Q: The target is a DUF5615 domain-containing protein from the Bacteroidota/Chlorobiota group, possibly just one domain of it: MNWLVDAQLPPHLCKWLKIKGDYCIHVSELPSGIQLPDETLWQYAKKENLIIISKDRDFFDFSILRGSPPQILYINVGNCSNDRLLKIMNHVWKETIKAFAAGNSLVIITQSGIQKF

The starting binder is an antibody Fv, numbered sequentially along each chain: VH: DVQLQESGPSLVKPSQTLSLTCSVTGDSTSVFAWSWIRKFPGNRLEYMGYVQVLDGTKYNPSLKSRISITRDTSKNQYYLDLNSVTTEDTATYYCANNNLDYWGQGTLVTVSA VL: DIVLTQSPATLSVTPGNSVSLSCRASQSIEKYLHWYQQKSHESPRLLIKAASERFSGIPSRFSGSGSGTDFTLSINSVETEDFGMYFCQQVYSKLPTFGGGTKLEIK

In silico complex, binder last:
């Protein structure tokens, strides 16, 4: 799977995804990336067939109004350390990738698990 | 396929609260937000807002302090409350899913003394 | 708010002829425009997503084009079942807005 990791998430998450064999780009790796508007990132992800990983409600709101593509992984775990985030993601990752492979447009990661739509 | 159905009063007096229910049936596994839209006399459509699966809301700023959209997942029902209505709130009210793929049949609400 | 202006307000056509309906946005909305049909006593029905993408089950006589501020819904060889109201909607901003509609009626 191919991922775009939003600026509010650590670049370390992209390394974690690459170790799993996936393509990943963090927004900071794009030209002017951190300064790019959410609309530009949405269009880039749609064009390049990337799944957006974000804590940003704006991408969730776009998914509600526009639908997929792009598919959205919305991180809703509250404030936590990078280590805690990775533990949560490891726990749910197999189910998460199965959902996107099955065509789900949105997956939400919470402290208690995932919801898929 | 998901089905949505609006219910509630057809007549509300000015200054009262308009309260409507959207009942959702069928396959709702892909539904993660529930929107309210209204159609005024003269065919003007207005997007009112939504509630989403994490209870987050987004409201049309023109309605800001008057509107509340809530849900009861145990009943699979979604609610619109519009406070302090005037005759200008007379419209047909629709509920719809995310992306507005599926709409209810609509319910006409008249605001009249 | 992003204002969508639809023209004409009413369009009279003989079945079998082709028509084009216009939607103009007050600012660029890229391709984030949807088209809906609403027949008498029915709910709105999604026709076209993202300016040009036909929704599932929509006949190929419906097509959409445009980007930026100027958008067109085209109906090749209008059928009697096509008469009714047509609305455009932008989903560029976080507050969707609708156009005022075009009524398609028999000439």
């Amino acid at each position: 799977m191919n991922w775009l990791v939003d600026a509010q998430l650590p670049p370390h998450l992209c390394k974690w995804l690459k170790i799993k064999g996936d393509y990943c780009i963090h927004v900071s790796e794009l030209p002017s990336g951190i300064q790019l508007p959410d609309e530009t990132l949405w269009q880039y992800a749609k064009k390049e067939n990337l799944i957006i990983i974000s804590k940003d409600r704006d991408f969730f709101d776009f998914s509600i109004l526009r639908g997929s593509p792009p598919q959205i992984l919305y991180i809703n775990v509250g404030n936590c350390s990078n280590d805690r985030l990775l533990k949560i993601m490891n726990h749910v990752w197999k189910e998460t990738i199965k959902a996107f492979a099955a065509g789900n447009s949105l997956v939400i990661i919470t402290q208690s698990g995932i919801q898929k739509f | 396929d998901v089905q949505l159905q609006e219910s509630g009063p057809s007549l509300v007096k000015p200054s009262q609260t308009l309260s409507l229910t959207c009942s959702v049936t069928g396959d709702s596994t892909s539904v993660f937000a529930w929107s309210w839209i209204r159609k005024f006399p003269g065919n003007r459509l207005e997007y009112m807002g939504y509630v989403q699966v994490l209870d987050g809301t987004k409201y049309n700023p023109s309605l800001k302090s008057r509107i509340s959209i809530t849900r009861d997942t145990s009943k699979n029902q979604y609610y619109l409350d519009l406070n302090s209505v005037t005759t200008e709130d007379t419209a047909t009210y629709y509920c719809a899913n995310n992306n507005l793929d599926y709409w209810g049949q609509g319910t006409l609400v008249t605001v009249s003394a | 708010d992003i204002v969508l202006t639809q023209s004409p307000a009413t369009l009279s056509v003989t079945p079998g002829n082709s028509v084009s309906l216009s939607c103009r946005a007050s600012q660029s909305i890229e391709k984030y425009l949807h088209w809906y049909q609403q027949k008498s006593h029915e709910s709105p029905r999604l026709l076209i997503k993202a300016a040009s993408e036909r929704f599932s089950g929509i006949p190929s006589r419906f097509s959409g084009s445009g980007s930026g501020t100027d958008f067109t819904l085209s109906i090749n060889s209008v059928e009697t079942e096509d008469f009714g109201m047509y609305f455009c909607q932008q989903v560029y901003s976080k507050l969707p807005t609708f156009g005022g509609g075009t009524k398609l009626e028999i000439k």

How does it sit on the target?

A: Every structure and outcome here comes from computation, and none from experiment. The Fv covers a largely helical stretch of the target from Arg57 to Arg66. The heavy chain meets the target's hydrophobic Phe60 and Ile64 and reaches strand residues including Tyr74, Ile108 and Phe117. The light chain contacts the target's Asp58, Leu65 and Arg66, along with a second helix bearing Glu39, Trp42, Gln43 and Lys46.

Q: The first round is heavy-chain Y50K, in CDR-H2. What does the tyrosine do, and how does lysine compare?

A: Tyr50 hydrogen-bonds to the target's Asp61 and rests against Ile64. The mutation is predicted to be strongly deleterious, and no reliable binding pose emerges. Lysine could in principle pair with Asp61, but its flexible, charged side chain probably makes a poor cover for Ile64.

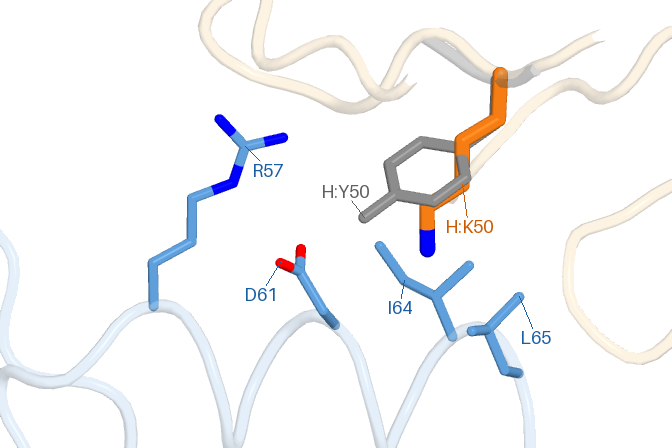
Heavy-chain Y50K laid onto the starting pose, with the old side chain gray, the new one orange and target residues Arg57, Asp61, Ile64 and Leu65 blue. In every panel, a dashed line is a polar contact in that particular model; the text follows the consensus of the predictions, so the two can differ.

Q: What about heavy-chain F32S, in CDR-H1?

A: Phe32 lies against the target's Phe60, Ser63, Ile64, Leu106 and Phe117. Replacing it is predicted to be neutral. Serine keeps only the Phe117 contact. Meanwhile heavy-chain Asn99 loses its hydrogen bonds to the target backbone at Ile64 and Gly67, heavy-chain Asn98 gains one at Ile64, and light-chain Tyr32 stops packing on the target's Trp42. The ring seems to contribute less than its broad contact suggests.

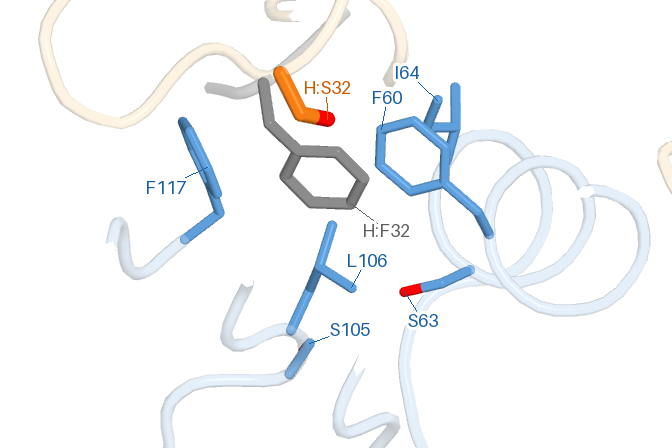
Heavy-chain F32S beside the target's Phe60, Ser63, Ile64, Leu106 and Phe117.

Q: How does heavy-chain L54F fare?

A: Leu54, in CDR-H2, nestles among the target's Phe60, Tyr74, Asn76 and Ile108. Phenylalanine is expected to reduce affinity sharply. It retains Ile108 but leaves the others for Thr110 and Gln115, which suggests that the ring does not fit the space leucine occupies.

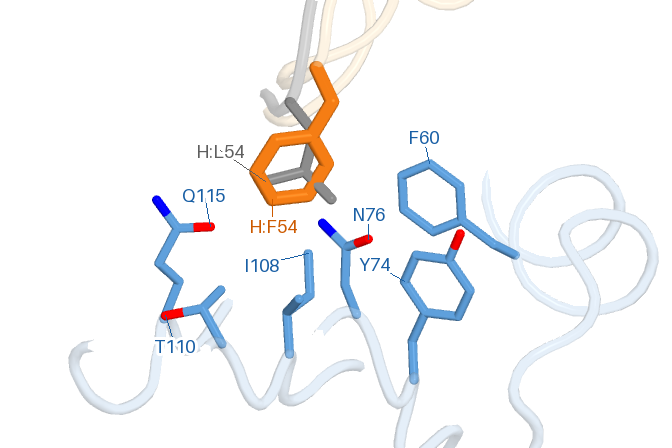
Heavy-chain L54F with the target's Phe60, Tyr74, Asn76, Ile108, Thr110 and Gln115.

Q: And heavy-chain G56F, in the same loop?

A: Gly56 only grazes the target's Arg57. The variant scores level with the baseline. The new ring lies against Arg57, and light-chain Glu30 picks up packing with the target's Gln43. There appears to be room here, but little reward for filling it.

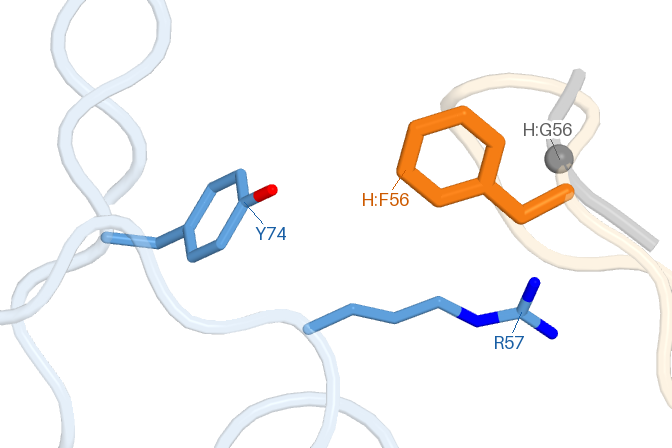
Heavy-chain G56F near the target's Arg57 and Tyr74.

Q: What happens with heavy-chain Y50V?

A: This again removes the tyrosine that engages the target's Asp61 and Ile64, and it is predicted to be severely damaging. Valine makes no consistent contact, and heavy-chain Thr57 loses its backbone hydrogen bond to the target's Arg57. Valine is hydrophobic, but probably too short to reach Ile64.

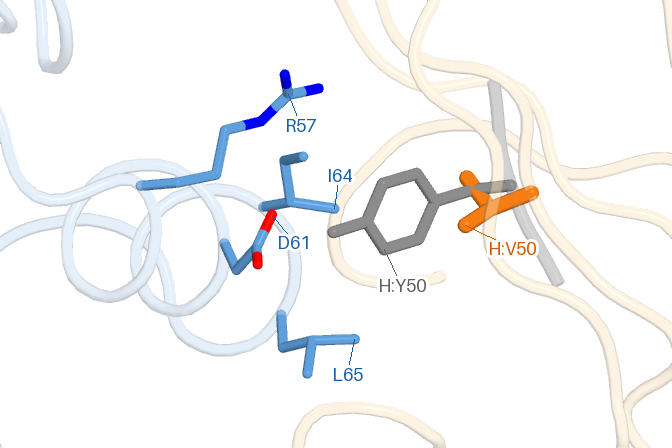
Heavy-chain Y50V with the target's Arg57, Asp61, Ile64 and Leu65.

Q: What does heavy-chain Q52D do?

A: Gln52, in CDR-H2, sits against the target's Phe60 and Ile64. The mutation is predicted to be beneficial, and it becomes part of the baseline. Aspartate keeps that packing and adds a salt bridge to the target's Arg57. The new charge pair seems to outweigh both the nearby negative charge of the target's Asp61 and the loss of the hydrogen bond from heavy-chain Thr57 to Arg57.

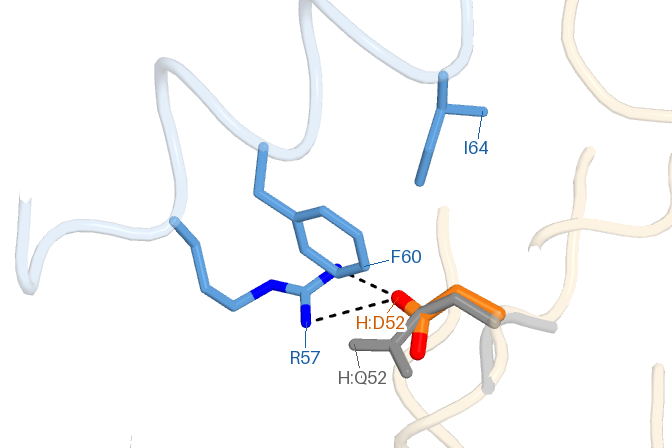
Heavy-chain Q52D beside the target's Arg57, Phe60 and Ile64.

Q: With Asp52 in place, what comes of heavy-chain S30N?

A: Ser30, in CDR-H1, just brushes the target's Phe117. No appreciable change in affinity is expected. Asparagine is equally marginal there, so the position probably lies too far out for this swap to matter.

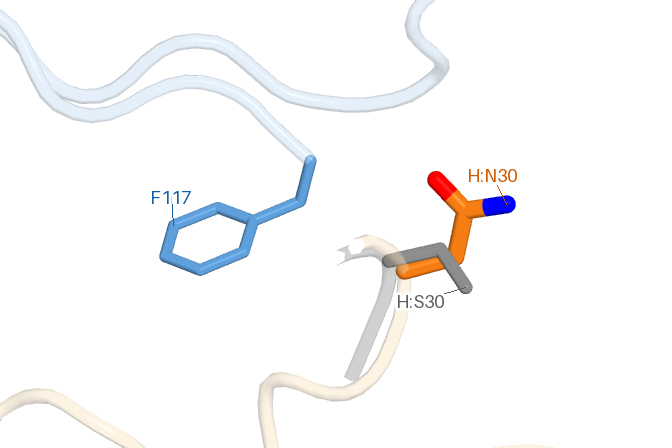
Heavy-chain S30N near the target's Phe117.

Q: How about light-chain Y92F, in CDR-L3?

A: Tyr92 leans on the target's Glu39, and its backbone hydrogen-bonds to Arg66. The mutation is predicted to be tolerated, without a gain. Phenylalanine preserves both interactions, as one might expect when neither relies on the hydroxyl.

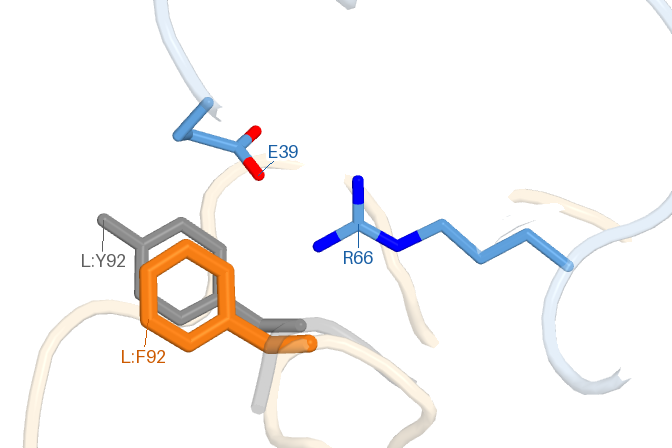
Light-chain Y92F with the target's Glu39 and Arg66.

Q: What is the effect of heavy-chain D52S?

A: Asp52 pairs with the target's Arg57 and touches Phe60 and Ile64, with Asp61 close by. Serine scores below the baseline. It contacts only Phe60, and heavy-chain Phe32 loses its own contact with that residue. Escaping the repulsion from Asp61 apparently does not repay the lost salt bridge and packing.

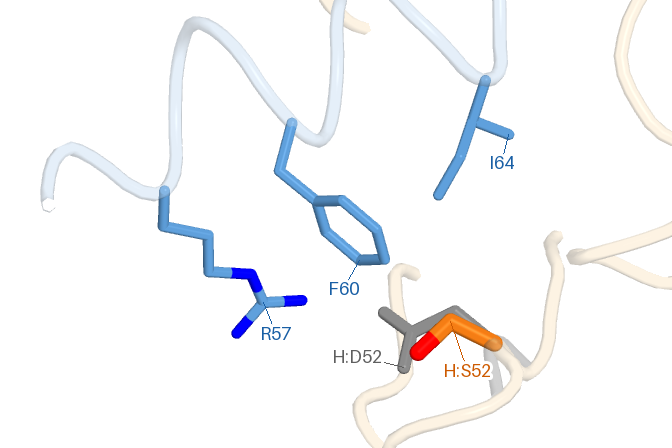
Heavy-chain D52S with the target's Arg57, Phe60 and Ile64.

Q: And heavy-chain D52F?

A: Here a large ring replaces the aspartate that meets the target's Arg57, Phe60 and Ile64. A large drop in affinity is predicted. Phe52 contacts the target's Leu106 instead, heavy-chain Phe32 and Leu54 both lose Phe60, and light-chain Tyr92 loses Glu39. Heavy-chain Tyr50 and Thr57 gain hydrogen bonds to the target's Arg57, and heavy-chain Lys58 gains a salt bridge to Asp61, but these do not compensate. The ring probably disrupts the fit around Phe60, on top of removing the charge.

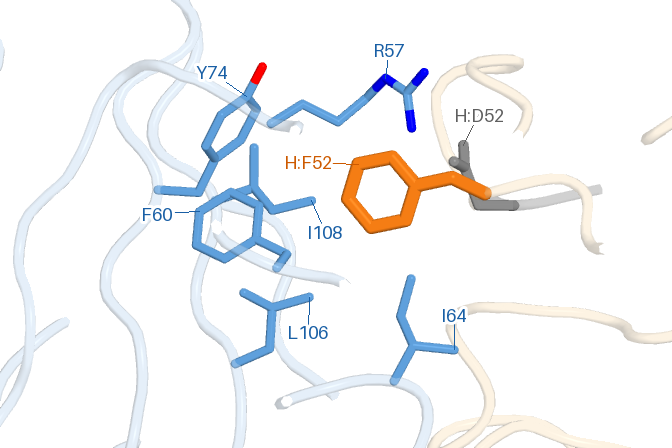
Heavy-chain D52F among the target's Arg57, Phe60, Ile64, Tyr74, Leu106 and Ile108.

Q: Where does heavy-chain G56K land?

A: The glycine has only a glancing contact with the target's Arg57, and lysine is predicted to be neutral. It lies along Arg57 with no evident penalty for the shared positive charge. Together with the phenylalanine result, this suggests a permissive edge position.

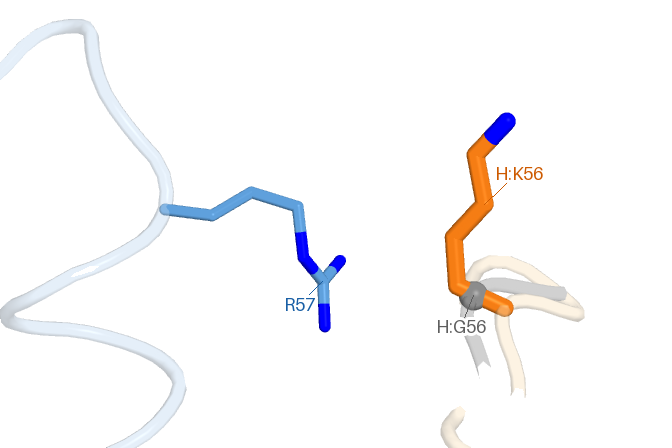
Heavy-chain G56K beside the target's Arg57.

Q: What about heavy-chain D52Y?

A: This also gives up aspartate's salt bridge to the target's Arg57, beside Phe60 and Ile64. The variant scores far below the baseline. Tyrosine packs against Arg57 and Phe60, while heavy-chain Leu54 shifts from the target's Phe60 and Tyr74 to Asn76. Heavy-chain Thr57 and Lys58 gain the same polar contacts as with D52F. Both aromatic residues cost Leu54 its hold on Phe60, so crowding may explain why they fare worse than serine.

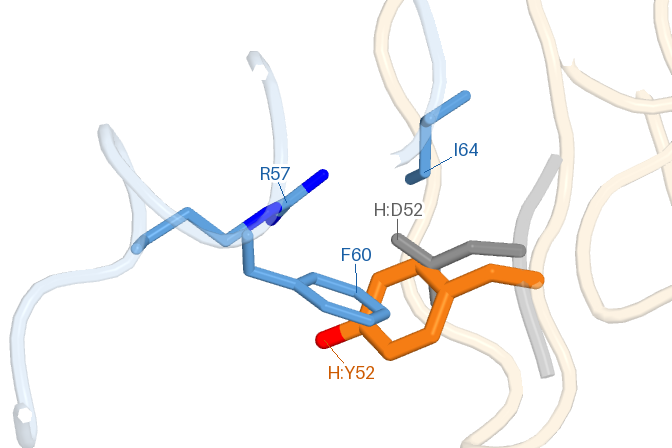
Heavy-chain D52Y with the target's Arg57, Phe60 and Ile64.

Q: How does heavy-chain Y50L compare?

A: In this baseline, Tyr50 hydrogen-bonds to the target's Asp61 and contacts Ile64 and Leu65. Leucine is predicted to be tolerated, scoring about the same, so tyrosine stays. Leu50 still reaches Ile64, and heavy-chain Lys58 now forms a salt bridge with Asp61, though it also nears the target's positive Arg57. Hydrophobic reach to Ile64 may be what matters, with Lys58 making up for the lost hydrogen bond. The comparison with lysine and valine is imperfect, because those variants lack Asp52.

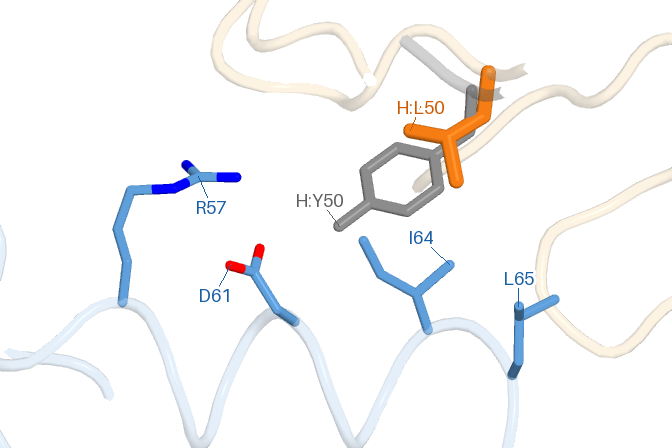
Heavy-chain Y50L with the target's Arg57, Asp61, Ile64 and Leu65.

Q: What does light-chain S93T change?

A: Ser93, in CDR-L3, hardly reaches the target's Leu65. The predicted effect is neutral. Threonine has no persistent target contact, and although heavy-chain Leu100 now touches Leu65, that brings no clear benefit. This side chain seems peripheral.

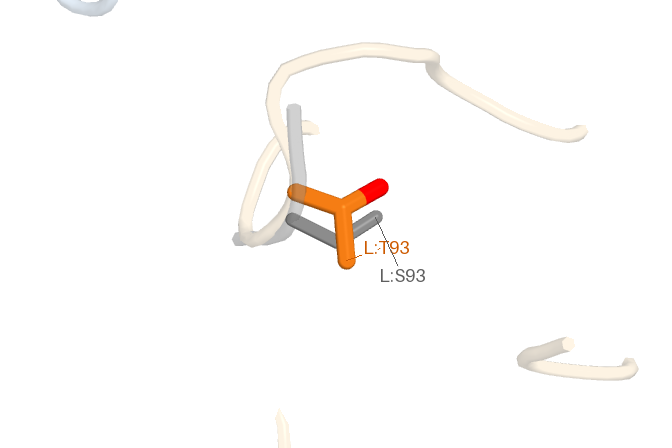
Close-up of light-chain S93T, with no target residue near enough to be drawn.

Q: And its neighbor, with light-chain K94V?

A: Lys94 forms a salt bridge with the target's Asp58 and packs against both Asp58 and Phe62. Valine is expected to reduce affinity. It keeps Phe62 but loses Asp58, and a new contact between heavy-chain Leu100 and the target's Leu65 does not offset this. Lysine probably suits the site because its hydrocarbon stem can pack while its tip pairs with the acid.

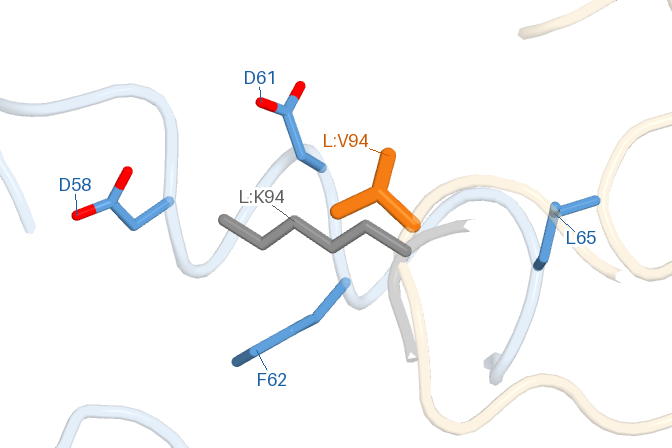
Light-chain K94V with the target's Asp58, Asp61, Phe62 and Leu65.

Q: What comes of heavy-chain F32P?

A: Phe32 still spans the target's Phe60, Ser63, Ile64, Leu106 and Phe117. Proline is predicted to be advantageous and joins Asp52 in the baseline. It contacts just Ile64 and Phe117. As with serine, heavy-chain Asn98 takes over from Asn99 in hydrogen-bonding to the target backbone, and light-chain Tyr32 stops packing on Trp42, so those shifts alone are unlikely to explain the gain. Unlike serine, proline keeps Ile64, and it may also stiffen CDR-H1. That reading is tentative, since the serine variant lacks Asp52.

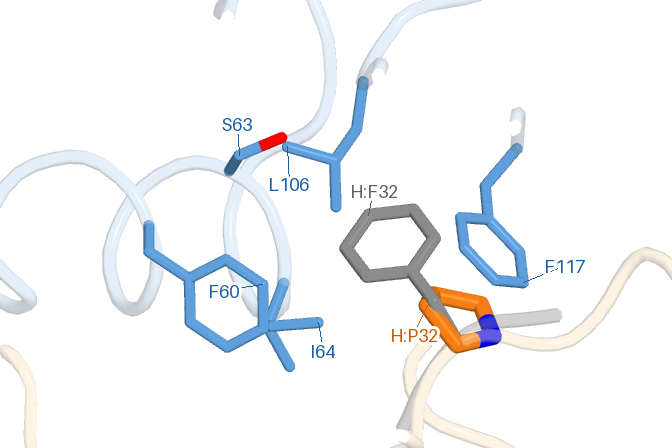
Heavy-chain F32P beside the target's Phe60, Ser63, Ile64, Leu106 and Phe117.

Q: How does light-chain E30Y fare, in CDR-L1?

A: Glu30 packs against and hydrogen-bonds to the target's Gln43, but sits close to the negative Glu39. Tyrosine scores on a par with the baseline and is not kept. It retains the Gln43 packing while shedding both the hydrogen bond and the repulsion, which may roughly cancel.

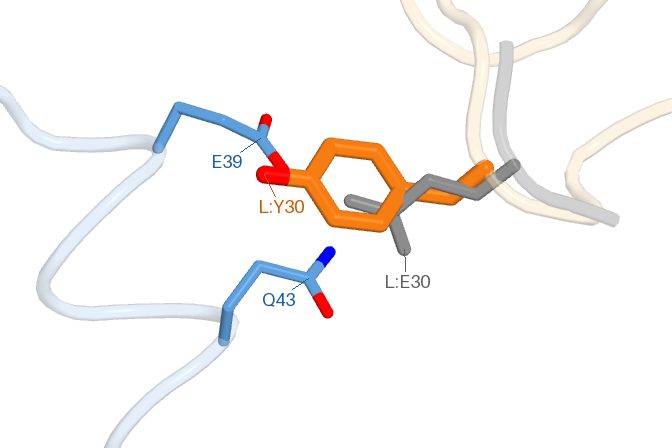
Light-chain E30Y with the target's Glu39 and Gln43.

Q: Which design comes out best overall?

A: The one carrying heavy-chain Q52D and F32P. It scores far above the starting design, and its interface is predicted with confidence. Its sequence is: VH: DVQLQESGPSLVKPSQTLSLTCSVTGDSTSVPAWSWIRKFPGNRLEYMGYVDVLDGTKYNPSLKSRISITRDTSKNQYYLDLNSVTTEDTATYYCANNNLDYWGQGTLVTVSA VL: DIVLTQSPATLSVTPGNSVSLSCRASQSIEKYLHWYQQKSHESPRLLIKAASERFSGIPSRFSGSGSGTDFTLSINSVETEDFGMYFCQQVYSKLPTFGGGTKLEIK

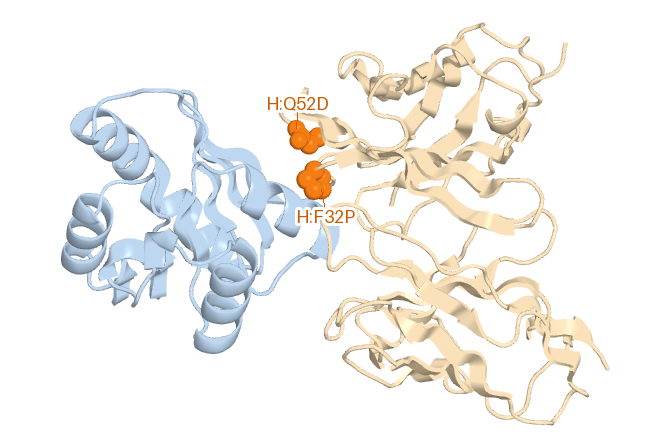
The whole final complex, with the target pale blue, the binder pale orange and the side chains that differ from the start as orange spheres.

Q: What does this target want from a binder?

A: The predictions favor close-fitting cover for the target's Phe60 and Ile64, flanked by complementary charges. On the heavy chain, that means aspartate at 52 to pair with the target's Arg57, leucine at 54 against Phe60, Tyr74 and Ile108, and compact proline at 32 against Ile64 and Phe117. Position 50 appears to need a side chain that can cover Ile64, such as tyrosine or leucine.

On the light chain, lysine at 94 is favored for pairing with the target's Asp58. The backbone at 91 and 92 hydrogen-bonds to the target's Arg66, and either tyrosine or phenylalanine serves at 92. Heavy-chain 30 and 56 and light-chain 30 and 93 accept the substitutions tried, with no predicted gain.

The predictions argue against aromatic rings at heavy-chain 52, phenylalanine at 54, lysine or valine at 50, and giving up the salt bridge to the target's Arg57 or Asp58.